The starting design is a 118-residue nanobody modelled against a HalOD1 output domain-containing protein from Halorussus. Nothing here has been measured: structures and binding outcomes alike are predictions.

Target: MIDDSDSRLGRVEHDPTTGTYYTNHAGEDAPPSAVVPNALAEITDRRIESLRPLQQVVDPDALDQVFDESAVDDADEVDVSFVYVGFEVNVSSSGVIVLEPVDDEE

Starting design: QVQLVEYGGGSVQAGGYLRLSCVASGSISNLYAMGWYRQAPGKERELVASIISGGMRIYADSVKGRFTISRDNAKNTVYLQMNSLKPEDTAVYYCAAKESKDRSEYYWGQGTQVTVSS

Residues are numbered sequentially along each chain, not by an antibody scheme. The binder's CDR2 and adjoining framework lie along a target strand, with binder R57, Y59 and D61 making backbone hydrogen bonds to target S81, D79 and E77, respectively. Binder M56 and I58 rest on hydrophobic side chains, and binder K64 forms a salt bridge with target D79. Binder Y32 in CDR1 and K101 in CDR3 both reach target D59, in a loop.

Each trial changes the parent, meaning the best binder design so far, and is compared with it.

## Trial 1: M56L

Quick check on M56L: gain, loss, or wash?

Prediction: Loss. Binder M56 lies against target V58, A62, L63, V80 and F82, a hydrophobic patch between helix and strand. With leucine, the binder cannot be placed reliably. Both residues are nonpolar, so methionine's flexible, unbranched shape may be what fits.

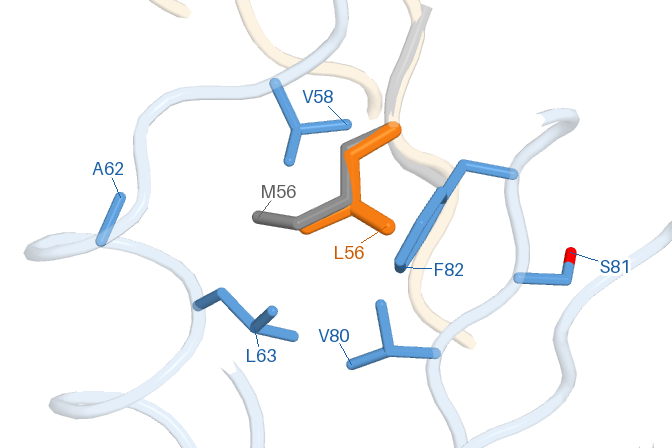
M56L is overlaid on the parent's pose, with the old side chain gray, the new one orange, and target V58, A62, L63, V80, S81 and F82 blue. Throughout, dashed lines are the polar contacts of just the one model drawn; only those that persist from model to model count as bonds in the text.

## Trial 2: I58L

Is the I58L variant a stronger binder?

Prediction: No, it is expected to be weaker. Binder I58 packs against target V66 and V80, while the variant finds no convincing binding position. Leucine is the same size but branches farther from the backbone, which suggests that shape matters here too.

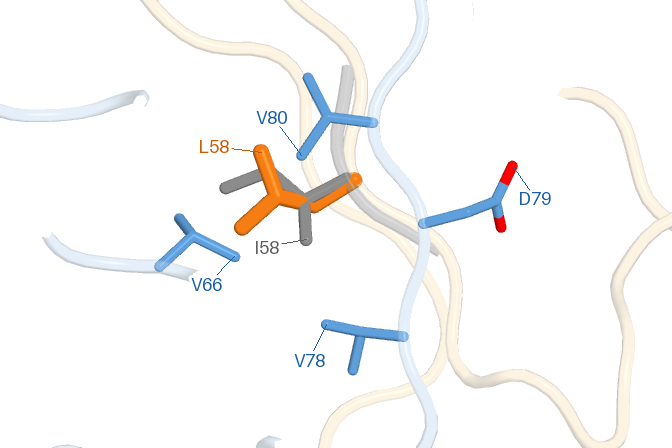
I58L is shown with target V66, V78, D79 and V80.

## Trial 3: S53N

Should we worry that S53N might wreck binding?

Prediction: No, it is predicted to enhance it, and S53N is carried forward. Neither serine nor asparagine at this CDR2 position keeps a lasting contact with the target, so the contacts do not explain the gain.

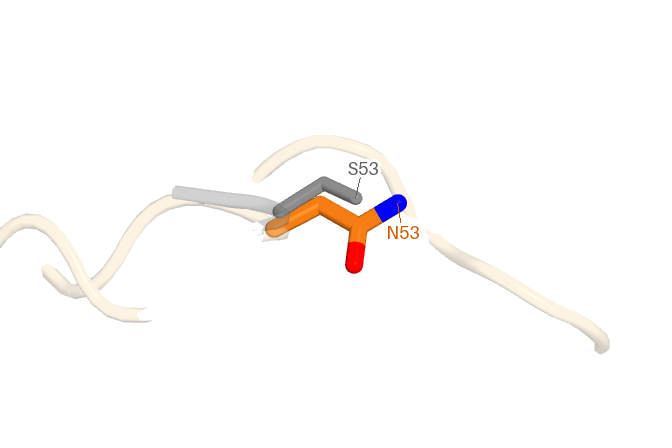
S53N is shown with no target residue near enough to draw.

## Trial 4: R57P

Is R57P a gain, a loss, or a wash?

Prediction: Loss. In this parent, binder R57 pairs with the backbone of target S81 and forms a salt bridge with target E88. The variant's placement is uncertain. Proline has neither a backbone NH nor a charge, so it probably disrupts both interactions.

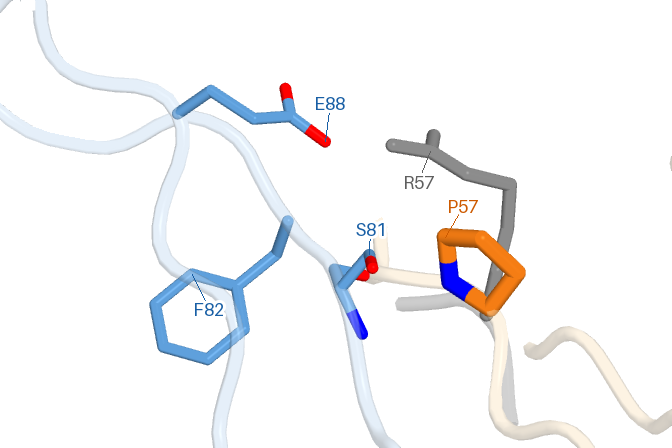
R57P is overlaid on the parent's pose beside target S81, F82 and E88.

## Trial 5: Y59H

Does Y59H make a stronger binder?

Prediction: Yes, far stronger as modelled, and the variant becomes the parent. Histidine keeps tyrosine's backbone hydrogen bond to target D79. Nearby, binder R57 gains a further hydrogen bond to target S81, and binder I58 now packs against target V78. The smaller ring may let CDR2 settle more closely along the strand.

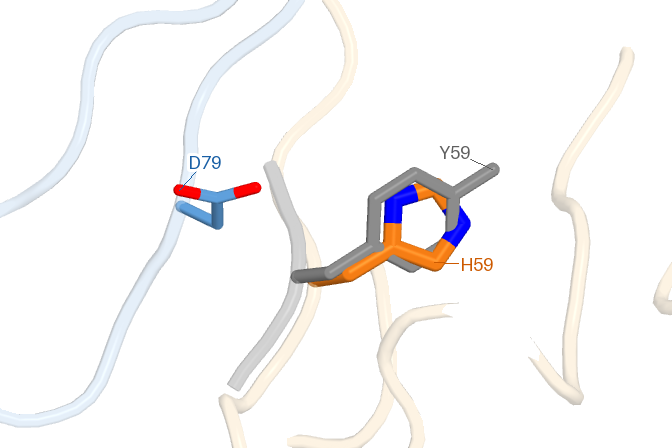
Y59H is shown with target D79.

## Trial 6: D102Y

Is there reason to fear that D102Y harms binding?

Prediction: No, computed binding is about unchanged, and the parent stays. Neither residue at this CDR3 position steadily engages the target, which may be why trading a charge for an aromatic ring matters little.

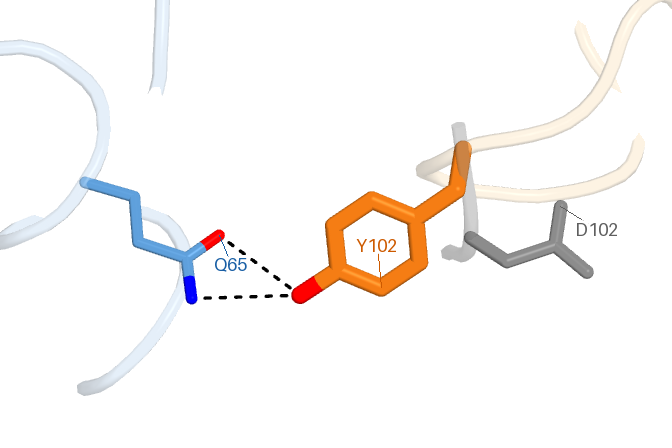
D102Y is shown with target Q65.

## Trial 7: Y32K

Quick check on Y32K: gain, loss, or wash?

Prediction: A large loss. Binder Y32 only grazes target D59 and A62 in this parent. Lysine holds no contact, despite the nearby negative charge, although binder R57 picks up packing against target S81. Such light contacts hardly explain the size of the loss; the ring may also support the binder's loops.

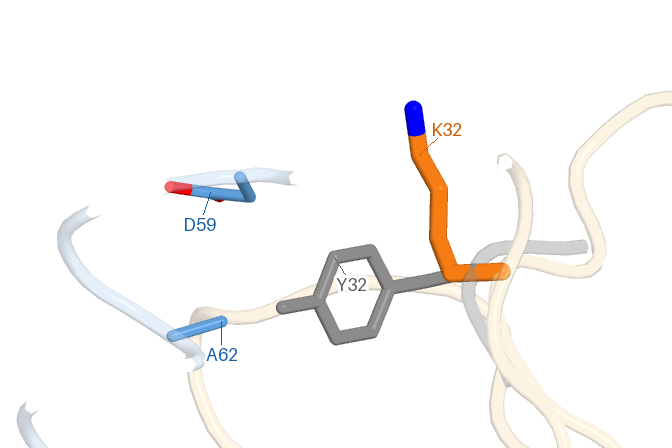
Y32K is shown with target D59 and A62.

## Trial 8: R57S

Does the R57S variant bind more tightly?

Prediction: No, it is predicted to be far weaker. Serine preserves the backbone pairing with target S81 but loses arginine's other hydrogen bond to that residue and its salt bridge to target E88. The long, charged side chain evidently may add something that backbone pairing cannot supply.

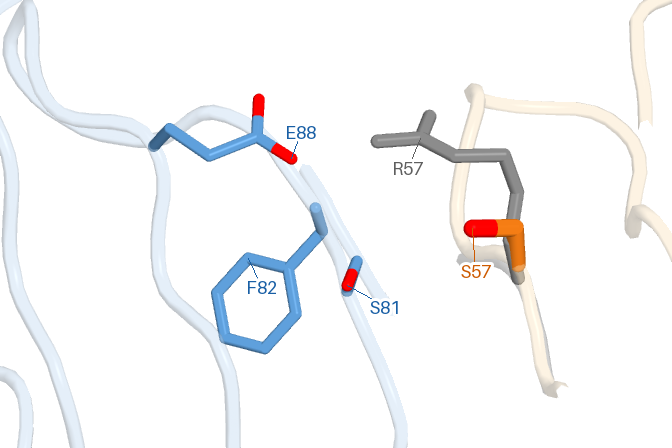
R57S is shown with target S81, F82 and E88.

## Trial 9: G55A

Could G55A spoil binding?

Prediction: No, modelled binding improves, and G55A joins the parent. Binder G55 brushes target S81 and F82, and alanine extends that light contact to target V57 and V58. Its methyl group may fill a little space beside the hydrophobic patch, or make CDR2 less flexible.

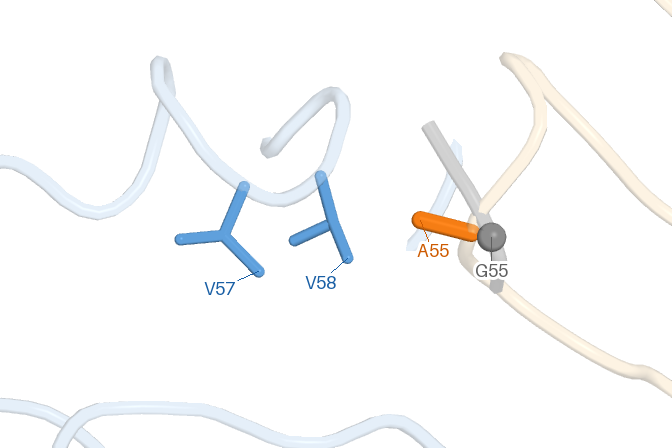
G55A is shown with target V57 and V58.

## Trial 10: N53I

How does N53I come out: gain, loss, or wash?

Prediction: A large loss. Binder N53 now lightly touches target D59, whereas isoleucine makes no lasting contact. A branched hydrophobic side chain may suit this polar neighbourhood poorly, though the faint contact alone does not account for the drop.

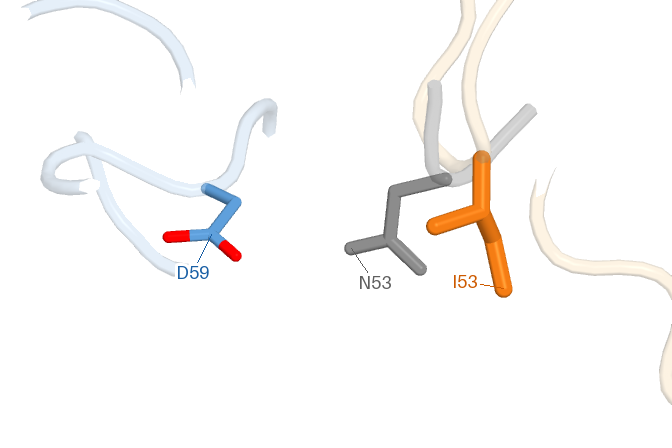
N53I is shown with target D59.

## Trial 11: R103S

Is the R103S variant a stronger binder?

Prediction: No, it is expected to bind about as well, and the change is not kept. Neither arginine nor serine holds on to the target, so this part of CDR3 seems to lie outside the working interface.

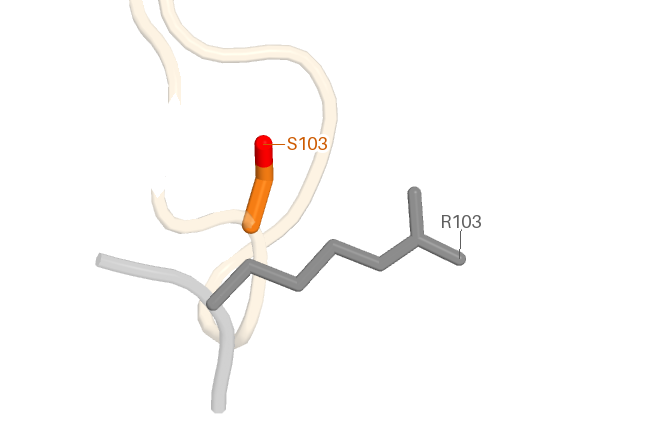
R103S is shown with no target residue close enough to include.

## Trial 12: N53K

Should we worry that N53K might damage binding?

Prediction: No, predicted binding is about the same, and the parent keeps N53. A glancing contact with target D59 gives way to one with target Q55. Lysine matches asparagine, while serine and isoleucine fall short of it, so the position may prefer a polar side chain with some reach.

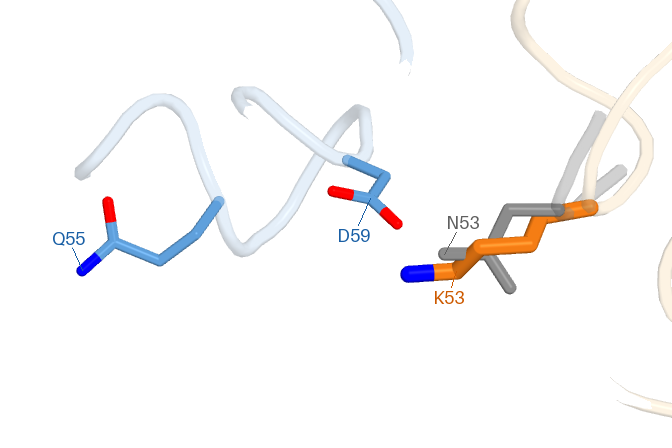
N53K is shown with target Q55 and D59.

## Trial 13: K101Y

Is K101Y a gain, a loss, or a wash?

Prediction: A large loss. Binder K101 forms a salt bridge with target D59, and tyrosine puts no stable contact in its place. With target D61 also nearby, this acidic surface probably favors a positive charge over a neutral ring.

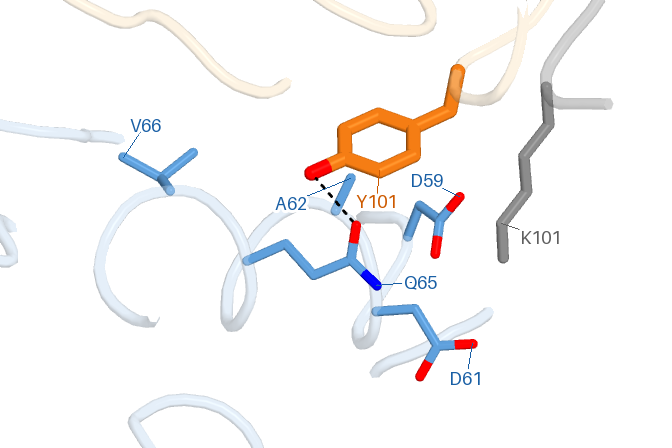
K101Y is shown with target D59, D61, A62, Q65 and V66.

## Trial 14: I58W

Does I58W strengthen binding?

Prediction: No, computed binding is far weaker. Binder I58 sits against target V78 and V80, and with tryptophan no dependable arrangement of the complex emerges. The bulky ring may crowd the paired strands. Since leucine also loses here, a close fit seems to count for more than hydrophobicity alone.

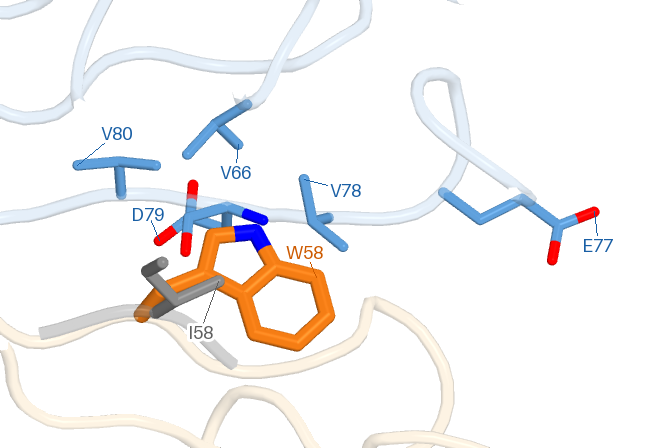
I58W is overlaid on the parent's pose beside target V66, E77, V78, D79 and V80.

## Trial 15: Y32R

Is Y32R a threat to binding?

Prediction: Yes, binding is predicted to worsen sharply. In this parent, binder Y32 hydrogen-bonds to target D59. Arginine merely skims target A62, and the salt bridge from binder K101 to target D59 disappears too. Together with Y32K, this suggests that a flexible positive side chain cannot stand in for tyrosine's ring and hydroxyl.

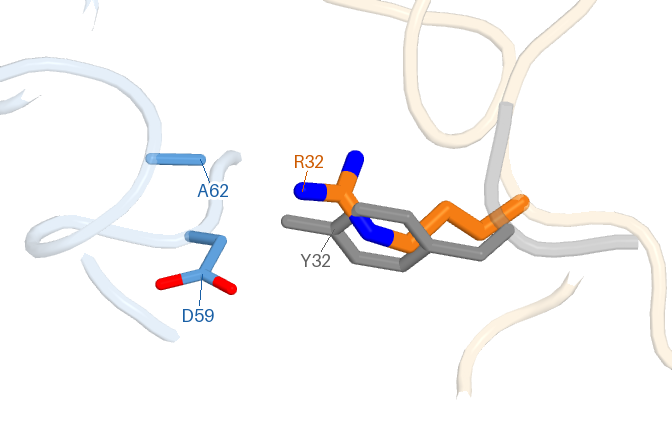
Y32R is shown with target D59 and A62.

## Trial 16: K101H

Quick check on K101H: gain, loss, or wash?

Prediction: Loss. The salt bridge from binder K101 to target D59 goes, and histidine forms no steady replacement. Histidine is shorter and mostly uncharged at neutral pH, so, as with tyrosine, the missing charge pair is the likely cause.

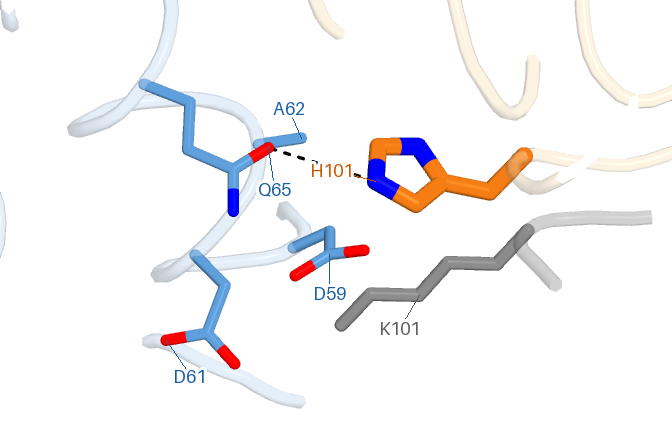
K101H is shown with target D59, D61, A62 and Q65.

## What the predictions favor

The best design is S53N+G55A+Y59H. It is predicted to bind far better than the starting design, with moderate confidence in its modelled interface.

Final design: QVQLVEYGGGSVQAGGYLRLSCVASGSISNLYAMGWYRQAPGKERELVASIINGAMRIHADSVKGRFTISRDNAKNTVYLQMNSLKPEDTAVYYCAAKESKDRSEYYWGQGTQVTVSS

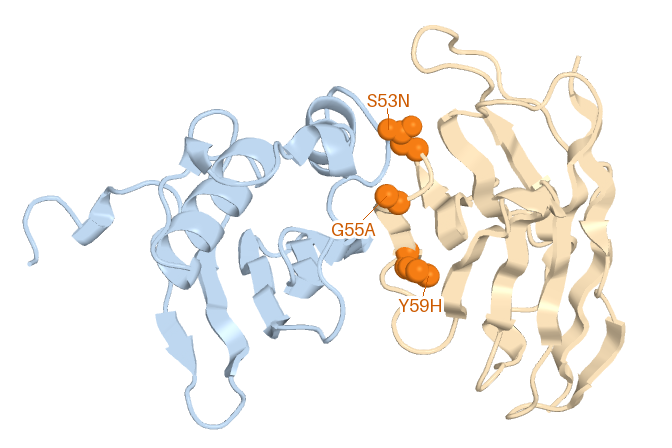
The whole final complex is shown with the target pale blue, the binder pale orange and the side chains of S53N+G55A+Y59H as orange spheres.

The predictions favor a binder whose backbone at positions 57, 59 and 61 pairs with target S81, D79 and E77. Along that stretch they prefer arginine at binder 57 and histidine over tyrosine at binder 59. They also favor closely fitted hydrophobic side chains: binder M56 against target V58, A62, L63 and V80, and binder I58 against target V78 and V80. Binder D61 packs against target E77 and V78, and binder K64 pairs with target D79, but no trial tests either.

At target D59, the predictions favor a hydrogen bond from binder Y32 and a salt bridge from binder K101. At the edge of the interface, they prefer alanine to glycine at binder 55, and asparagine or lysine at binder 53. Binder positions 102 and 103 are indifferent to the changes tried.

The binder changes predicted to be worth avoiding are reshaping M56 or I58, putting proline or serine at 57, putting isoleucine at 53, replacing Y32 with a positive residue, and removing the charge at 101.